FliS is a bacterial secretion chaperone that escorts flagellin, the building block of the flagellar filament. The site in question lies across its helices, where methionine, leucine, valine and tyrosine side chains are bordered by acidic residues and lysines.

Target sequence: MKKNPFQKYKNTSVESASREKLLLMMYEGAIKYVKKALLAIENQNIAERGMNVGYAYDVIMELNNTLNHEVGGEVAKNLEQLYLFMTTELIKANINADKEKLQSVLKILETLYDGWVQAIEKLKKEATAS

The binder is a nanobody, which meets this surface with its three variable loops, CDR1, CDR2 and CDR3.

Starting sequence: QVQLVESGGGLVQAGGSLRLSCAASRRLSSRYDTAWFRQAPGKEREFVAKIGGRRGYTTYGDSVKGRFTISRDNAEYLVYLQMDSLKPEDTAVYYCAAGMFYLGLEDPDDADYWGQGTQVTVSS

A model of the two together, with the target as the first chain:
């Protein structure tokens, strides 16, 4: 299979972690879907809410499925607990159009995302400084 | 490797219908969404419709909503685009695409696989 060459973050040039870029893409996707679900609540659009909650759920479960418990130990376990908590909250939020639960999930996702961005940026600076 | 092959294009009068098919050379995992895009002469590739691999959710571009229907036959690895109430402005090359659902597959840059396209011409 040949990846589309104009997808620049899939065409990392050096020992860049294409795995790391995929991780950030998944977080960005989950955040986007939760934001769209929040907008769907504002617009009273039940179908859009359900679709975007479903996609957010699936992205978070994929994040959960990529955890390496043998290498990550307690960190992987803590992330798993957060991912499963978020998927449970997404289901509950979608039942009652609960904006507060979606906002809670969004805050967790943004916090984790910012942490990964900072860690990856630090690794890039260390690689280029050597 | 996955190959996508479109079929079912042709010439049709305005108000008519066509059904496009997209065949995949092998089963795509549920992580992949399948979408149709189209490109009219001199225009950029435009999102038409998408069907989710895992949940089957469908999304439509504004210009085709209510007239086109995307569906899937999992047993045959086929995705269909039923095009009803066709207009001359629907004239384009229609492309089947597949990509991971993380980015939404409504932007052509999100596609991992493309078909070669099938021409649809709607006469007035």
């Amino acid at each position: 299979m040949k990846k589309n060459p104009f997808q620049k973050y899939k065409n990392t040039s050096v020992e860049s972690a294409s795995r790391e870029k995929l991780l950030l893409m998944m977080y960005e996707g989950a955040i986007k879907y939760v934001k769209k679900a929040l907008l769907a609540i504002e617009n009273q659009n039940i179908a859009e809410r359900g679709m975007n909650v479903g996609y957010a759920y699936d992205v978070i479960m994929e994040l959960n499925n990529t955890l390496n418990h043998e290498v990550g130990g307690e960190v992987a376990k803590n992330l798993e607990q957060l991912y499963l908590f978020m998927t449970t909250e997404l289901i509950k939020a979608n039942i009652n159009a609960d904006k507060e639960k979606l906002q809670s999930v969004l805050k967790i996702l943004e916090t984790l995302y910012d942490g990964w961005v900072q860690a990856i940026e630090k690794l890039k600076k260390e690689a280029t400084a050597s | 490797q996955v190959q996508l092959v479109e079929s079912g294009g042709g010439l049709v009068q305005a108000g008519g219908s066509l059904r496009l098919s997209c065949a995949a050379s092998r089963r795509l995992s549920s992580r992949y969404d399948t979408a149709w895009f189209r490109q009219a002469p001199g225009k950029e590739r435009e999102f038409v419709a998408k069907i989710g691999g895992r949940r089957g959710y469908t999304t439509y571009g504004d210009s085709v909503k209510g007239r086109f229907t995307i569906s899937r036959d999992n047993a045959e690895y086929l995705v269909y685009l039923q095009m009803d109430s066709l207009k001359p402005e629907d004239t384009a090359v229609y492309y089947c695409a597949a990509g991971m659902f993380y980015l939404g597959l409504e932007d052509p840059d999100d596609a991992d696989y493309w078909g070669q396209g099938t021409q649809v011409t709607v006469s007035s």

All structures and effects on binding here are computational predictions, not measurements. Residues are numbered sequentially along each chain, without an antibody numbering scheme. Each variant is made from the working design, the best so far, and compared with it.

## Arg55Tyr

In the binder's CDR2, Arg55 rests against target Gly54 and forms a salt bridge with target Asp58. With tyrosine here, the variant is expected to be a much weaker binder. It has no reliable placement on FliS, possibly because a neutral ring cannot replace the charge pair.

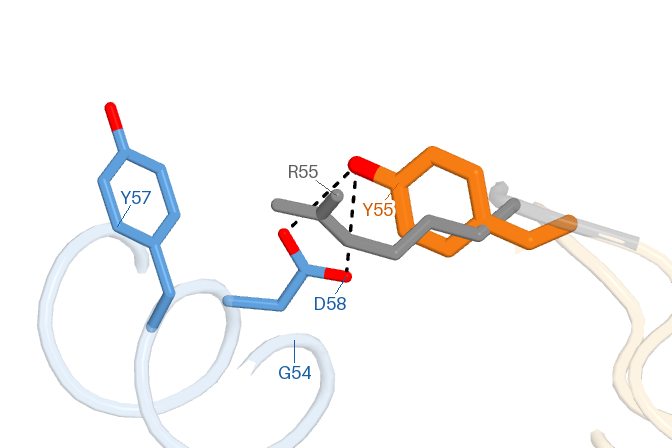
Arg55Tyr with target Gly54, Tyr57 and Asp58, showing the old side chain in gray, the new one in orange and target residues in blue. Throughout, dashed lines are the polar contacts of just the one model drawn; the text goes by what most predictions agree on, which may be fewer bonds.

## Ala111Asn

Binder Ala111, in CDR3, only grazes Asn4 and Gln7 near the target's N-terminus. Changing it to asparagine is expected to give a far weaker binder. The complex is too uncertain to read contacts from, though a larger polar side chain may fit poorly here.

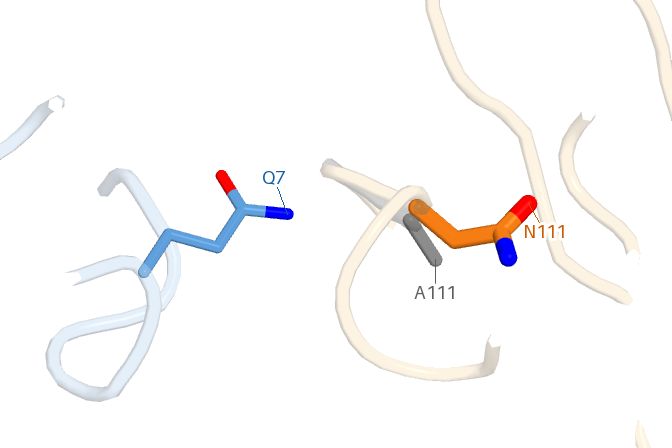
Ala111Asn laid onto the working design's pose, near target Gln7.

## Ala111Met

The same alanine beside target Asn4 and Gln7 now becomes methionine, which is long and nonpolar. This too is expected to be a much weaker binder, with no dependable pose. Since polar and nonpolar replacements fare alike, size may be the issue.

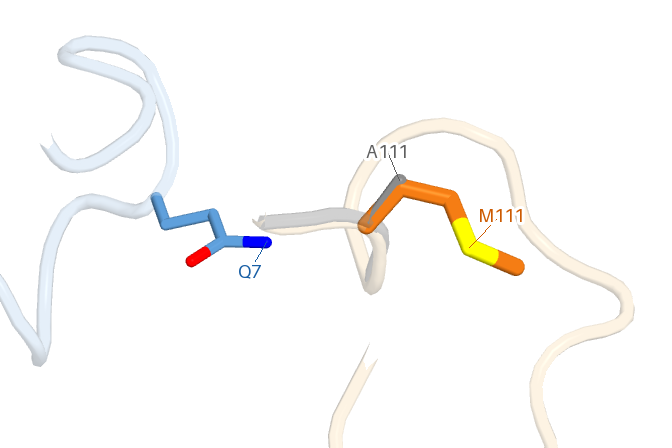
Ala111Met overlaid on the working design's pose, with target Gln7.

## Ala111Asp

Ala111Asp puts a negative charge where the binder brushes target Asn4 and Gln7. A far weaker binder is expected, and no clear docking emerges despite the target lysines nearby. All three replacements are larger than alanine, which suggests that the loop needs a small residue to keep its shape.

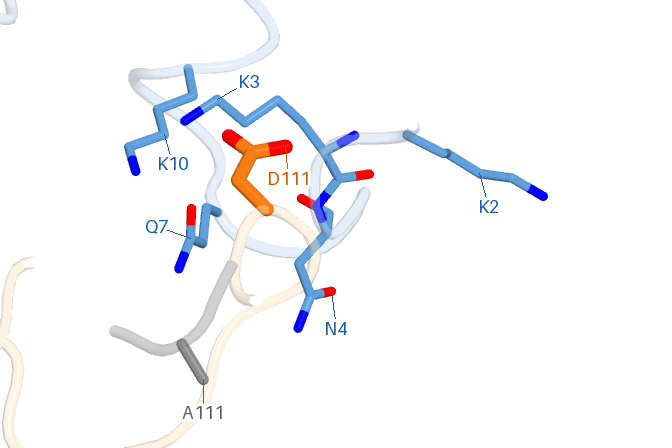
Ala111Asp laid onto the working design's pose, with target Lys2, Lys3, Asn4, Gln7 and Lys10.

## Lys50Ser and Arg54Tyr

Two CDR2 changes come together: Lys50Ser, where the lysine skims target Tyr55, and Arg54Tyr, where the arginine skims target Asp58. The variant is expected to be a much weaker binder and cannot be placed with confidence. Losing two positive charges near an acidic patch could be responsible, but their effects cannot be separated.

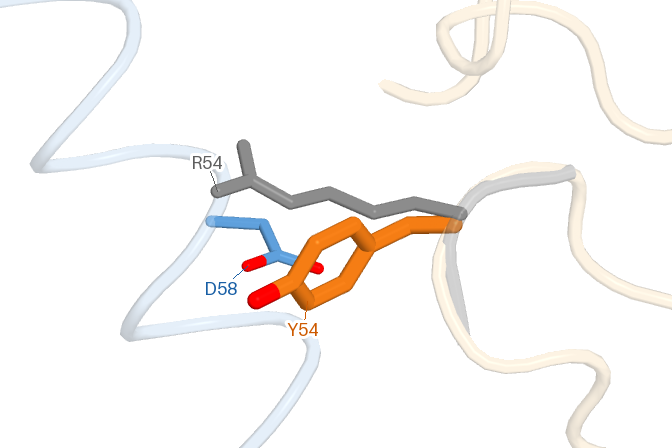
Arg54Tyr overlaid on the working design's pose, beside target Asp58.

## Phe101Leu

Binder Phe101, in CDR3, lies against target Tyr55, Asp58 and Val59, while its backbone hydrogen-bonds to target Tyr33. The leucine variant is expected to be a weaker binder.

Leucine keeps those partners, but the nanobody shifts. Binder Arg54 gains a backbone hydrogen bond with target Asp58 and binder Tyr57 meets target Gly54, while binder Arg55 loses its salt bridge. The phenyl ring may help position the neighboring loop.

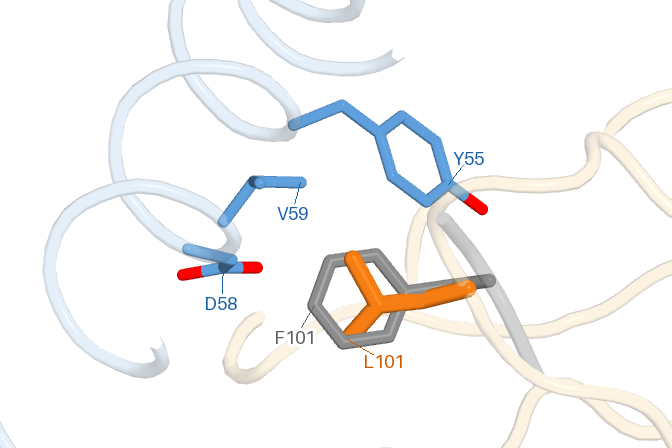
Phe101Leu among target Tyr55, Asp58 and Val59.

## Lys50Tyr

Binder Lys50, in marginal contact with target Tyr55, is changed on its own to tyrosine. The expectation is a much weaker binder. No trustworthy pose is available to explain it, although a rigid ring might crowd the base of CDR2, or the lysine's charge might matter.

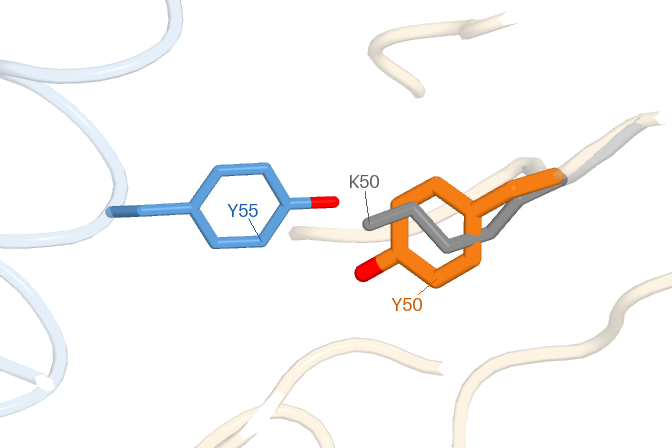
Lys50Tyr laid onto the working design's pose, next to target Tyr55.

## Pro108Ile

Pro108Ile replaces a CDR3 proline that just reaches target Asn4. This variant is expected to be a far weaker binder. Isoleucine finds no stable contact, and the nanobody moves, bringing its Tyr57 against target Gly54. Proline restricts the backbone, so its value may lie in shaping the loop.

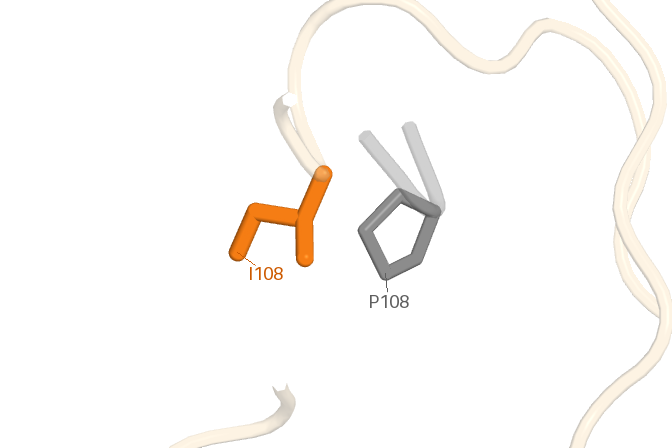
Pro108Ile, with no target residue close enough to draw.

## Asp109Thr

Next along CDR3, Asp109 makes only glancing contact with target Phe6. With threonine in its place, the variant is expected to be a stronger binder, and it becomes the working design. The pose shifts, yet threonine has no lasting contact with FliS, so the contacts do not explain the gain.

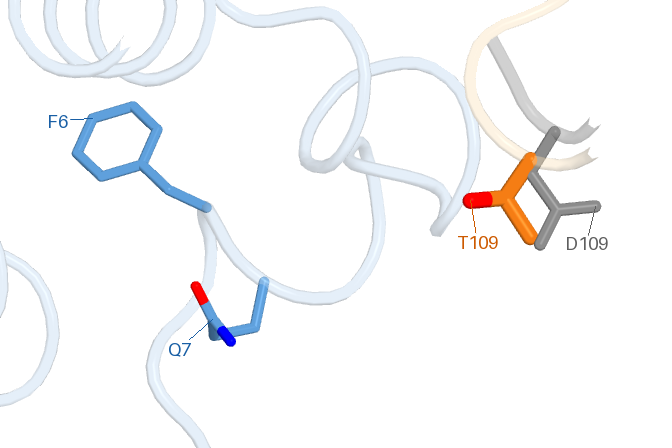
Asp109Thr with target Phe6 and Gln7.

## Gly104Leu

In the new working design, CDR3's Gly104 lightly touches target Lys32 and Tyr33. Changing it to leucine is expected to make a stronger binder, and the change is carried forward.

Leucine settles against target Lys32, Tyr33 and Lys36, whose ring and hydrocarbon stems can accommodate a nonpolar neighbor. As the pose adjusts, binder Phe101 reaches target Glu62, binder Arg55 leaves target Gly54, and binder Leu103 loses its backbone hydrogen bond to target Lys32. The added packing seems to outweigh these losses, at least in this version of the loop.

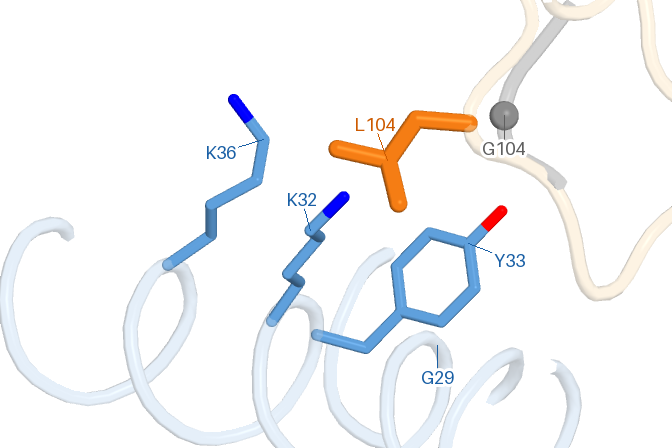
Gly104Leu with target Gly29, Lys32, Tyr33 and Lys36.

## Tyr57Trp and Tyr102Leu

Tyr57Trp enlarges a CDR2 ring that sits against target Met51 and Tyr55, while Tyr102Leu removes a CDR3 ring that covers target Leu22, Met26 and Val59. Together they are expected to produce a much weaker binder.

In a shifted pose, the tryptophan adds target Gly54 and binder Leu103 gains a backbone hydrogen bond to target Tyr33. However, the new leucine misses target Leu22, and binder Phe101 loses target Glu62. Poorer coverage of the nonpolar patch is a plausible cause, though either change could be responsible.

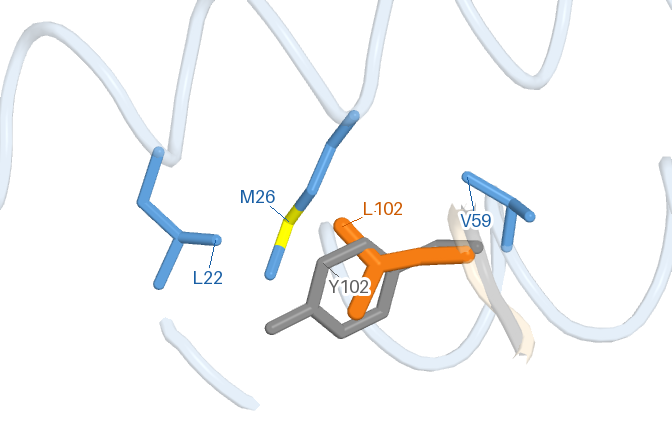
Tyr102Leu with target Leu22, Met26 and Val59, the old binder laid onto the new pose.

## Gly53Arg

Gly53 in CDR2 has no regular partner on the target. The arginine variant is expected to be a weaker binder. The new side chain finds no partner either, although binder Arg55 now lies against target Gly54 and Asp58. The contacts leave the loss unexplained; perhaps the loop needs glycine's flexibility.

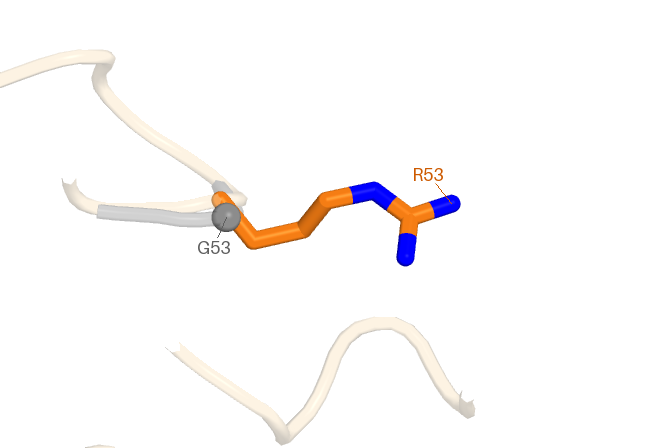
Gly53Arg, the old binder laid onto the new pose, with no target residue near enough to show.

## Arg31Lys

Arg31Lys alters the CDR1 residue that forms a salt bridge with target Glu62. The variant is expected to be a comparable binder, and the working design keeps arginine. Lysine preserves the bridge and also rests against the glutamate, suggesting that either positive side chain will serve.

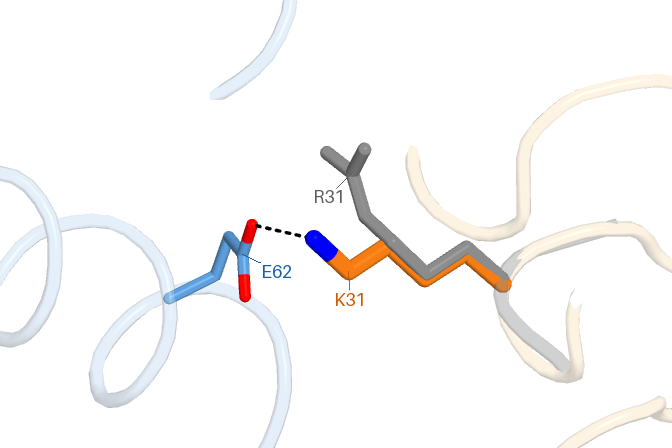
Arg31Lys beside target Glu62, with the old binder overlaid on the new pose.

## Phe101Ser

Binder Phe101 now contacts target Tyr55, Asp58, Val59 and Glu62. Swapping it for serine is expected to yield a much weaker binder. The backbone hydrogen bond to target Tyr33 survives, but packing shrinks to target Tyr55 alone, and binder Glu106 loses its salt bridge with target Lys36. Taken with the leucine variant, this points to a need for a broad nonpolar side chain.

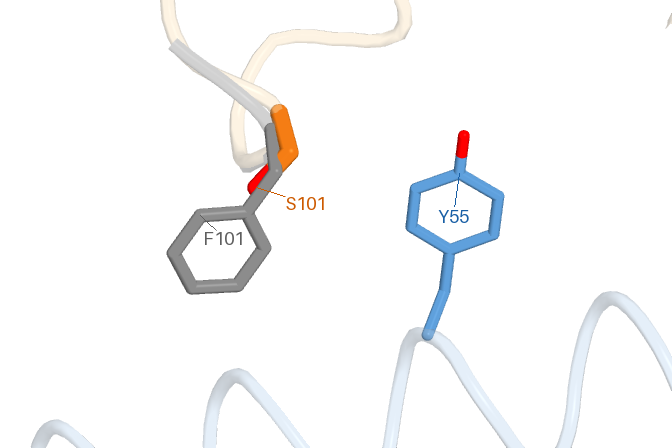
Phe101Ser beside target Tyr55, with the old binder laid onto the new pose.

## Tyr102Arg

Here arginine replaces binder Tyr102, the ring lying over target Leu22, Met26 and Val59. The result is expected to be a far weaker binder, with no convincing pose. A likely reason is the cost of burying a charge among nonpolar side chains.

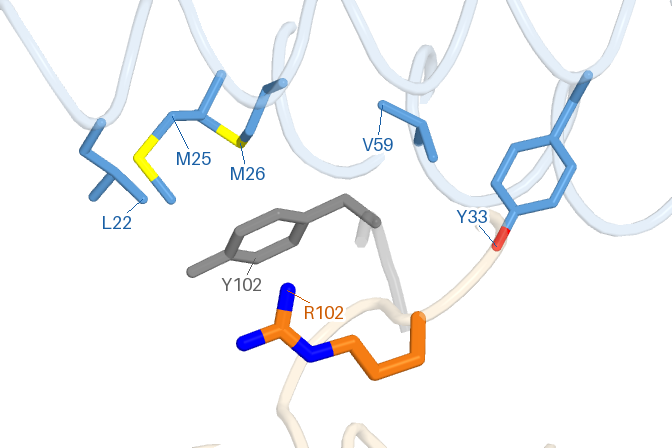
Tyr102Arg laid onto the working design's pose, with target Leu22, Met25, Met26, Tyr33 and Val59.

## Leu103Phe

Leu103 in CDR3 leans on target Met25. With phenylalanine here, a much weaker binder is expected. The ring still meets that methionine but adds no partner, and binder Phe101 loses contact with target Glu62. A stiff, wide side chain may disturb how the loop sits.

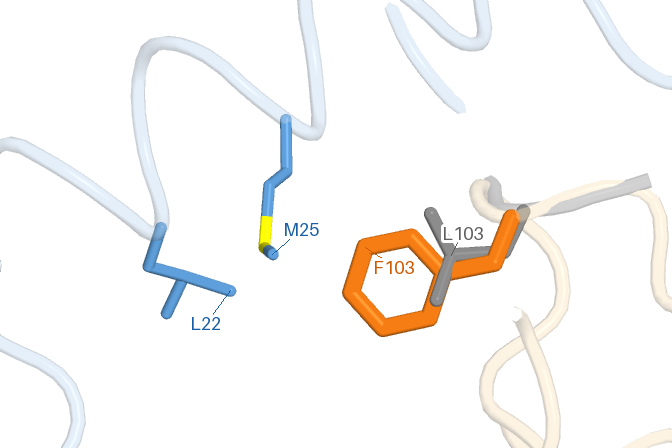
Leu103Phe with target Leu22 and Met25, the old binder overlaid on the new pose.

## Tyr102Trp and Leu103Met

This variant pairs Tyr102Trp, over target Leu22, Met26 and Val59, with Leu103Met, against target Met25. It is expected to be a stronger binder, and both changes enter the working design.

Tryptophan keeps the tyrosine's partners and adds target Met25, which the new methionine also touches. Binder Arg55 regains target Gly54. The larger ring may cover the patch more fully while a flexible neighbor makes room, but neither change can be credited alone.

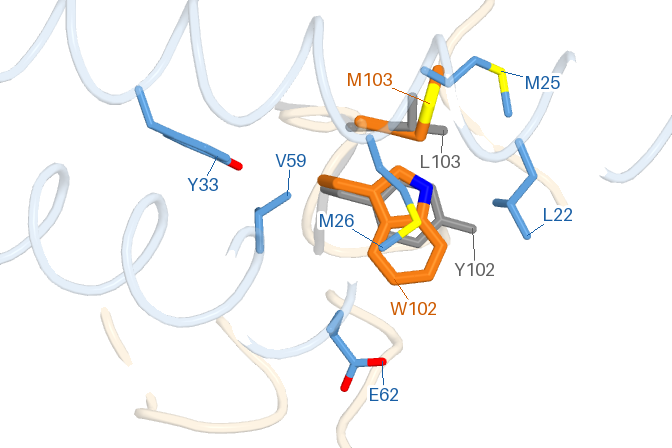
Tyr102Trp and Leu103Met with target Leu22, Met25, Met26, Tyr33, Val59 and Glu62.

## Leu104Gly

Leu104Gly removes the binder side chain lying against target Lys32, Tyr33 and Lys36. The variant is expected to be about as strong a binder, and leucine stays.

Glycine only brushes target Lys32 and Tyr33, but binder Met103 gains a backbone hydrogen bond to that lysine, and binder Arg31 packs against target Glu62. Packing and backbone bonding appear to trade off, so leucine's benefit may depend on its neighbors.

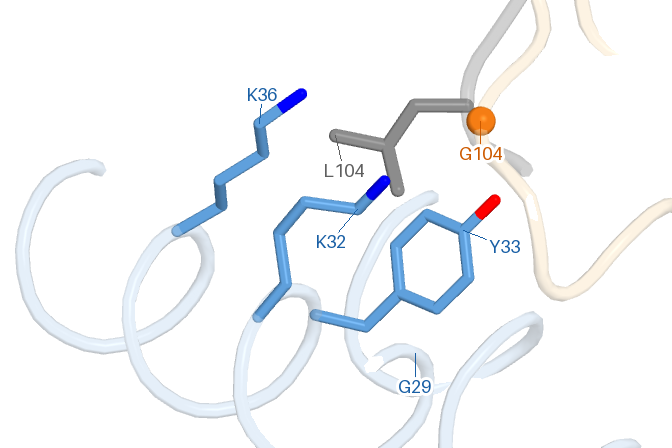
Leu104Gly with target Gly29, Lys32, Tyr33 and Lys36.

## What FliS wants from a binder

The best design carries Tyr102Trp, Leu103Met, Gly104Leu and Asp109Thr. It is expected to be a much stronger binder than the starting nanobody, and its interface is predicted with confidence.

Final sequence: QVQLVESGGGLVQAGGSLRLSCAASRRLSSRYDTAWFRQAPGKEREFVAKIGGRRGYTTYGDSVKGRFTISRDNAEYLVYLQMDSLKPEDTAVYYCAAGMFWMLLEDPTDADYWGQGTQVTVSS

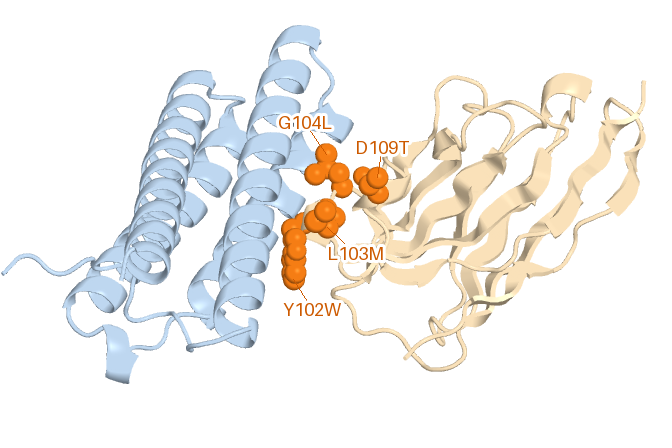
The final complex, with the target pale blue, the binder pale orange and side chains that differ from the start as orange spheres.

The predictions favor a nonpolar center built from CDR3. Binder position 101 prefers phenylalanine against target Tyr55, Asp58, Val59 and Glu62, and position 102 suits a large aromatic over target Leu22, Met25, Met26 and Val59. Position 103 does best with leucine or methionine against target Met25. Position 104 is more forgiving, with leucine and glycine about equal in the final loop.

Around that center, the favored design matches charges: binder Arg55 with target Asp58, binder Arg31 and Arg54 with target Glu62, and binder Glu106 with target Lys36. Lysine also serves at position 31. Binder Asp33 hydrogen-bonds to target Tyr55, and binder Tyr57 covers target Met51 and Tyr55.

The predictions argue against shrinking binder position 101, putting arginine at 102 or a ring at 103, and trading away CDR2's positive charges. They also favor keeping binder Gly53, Pro108 and Ala111, and threonine over aspartate at 109. These four residues hardly meet FliS, so a position with little contact is not necessarily free to change.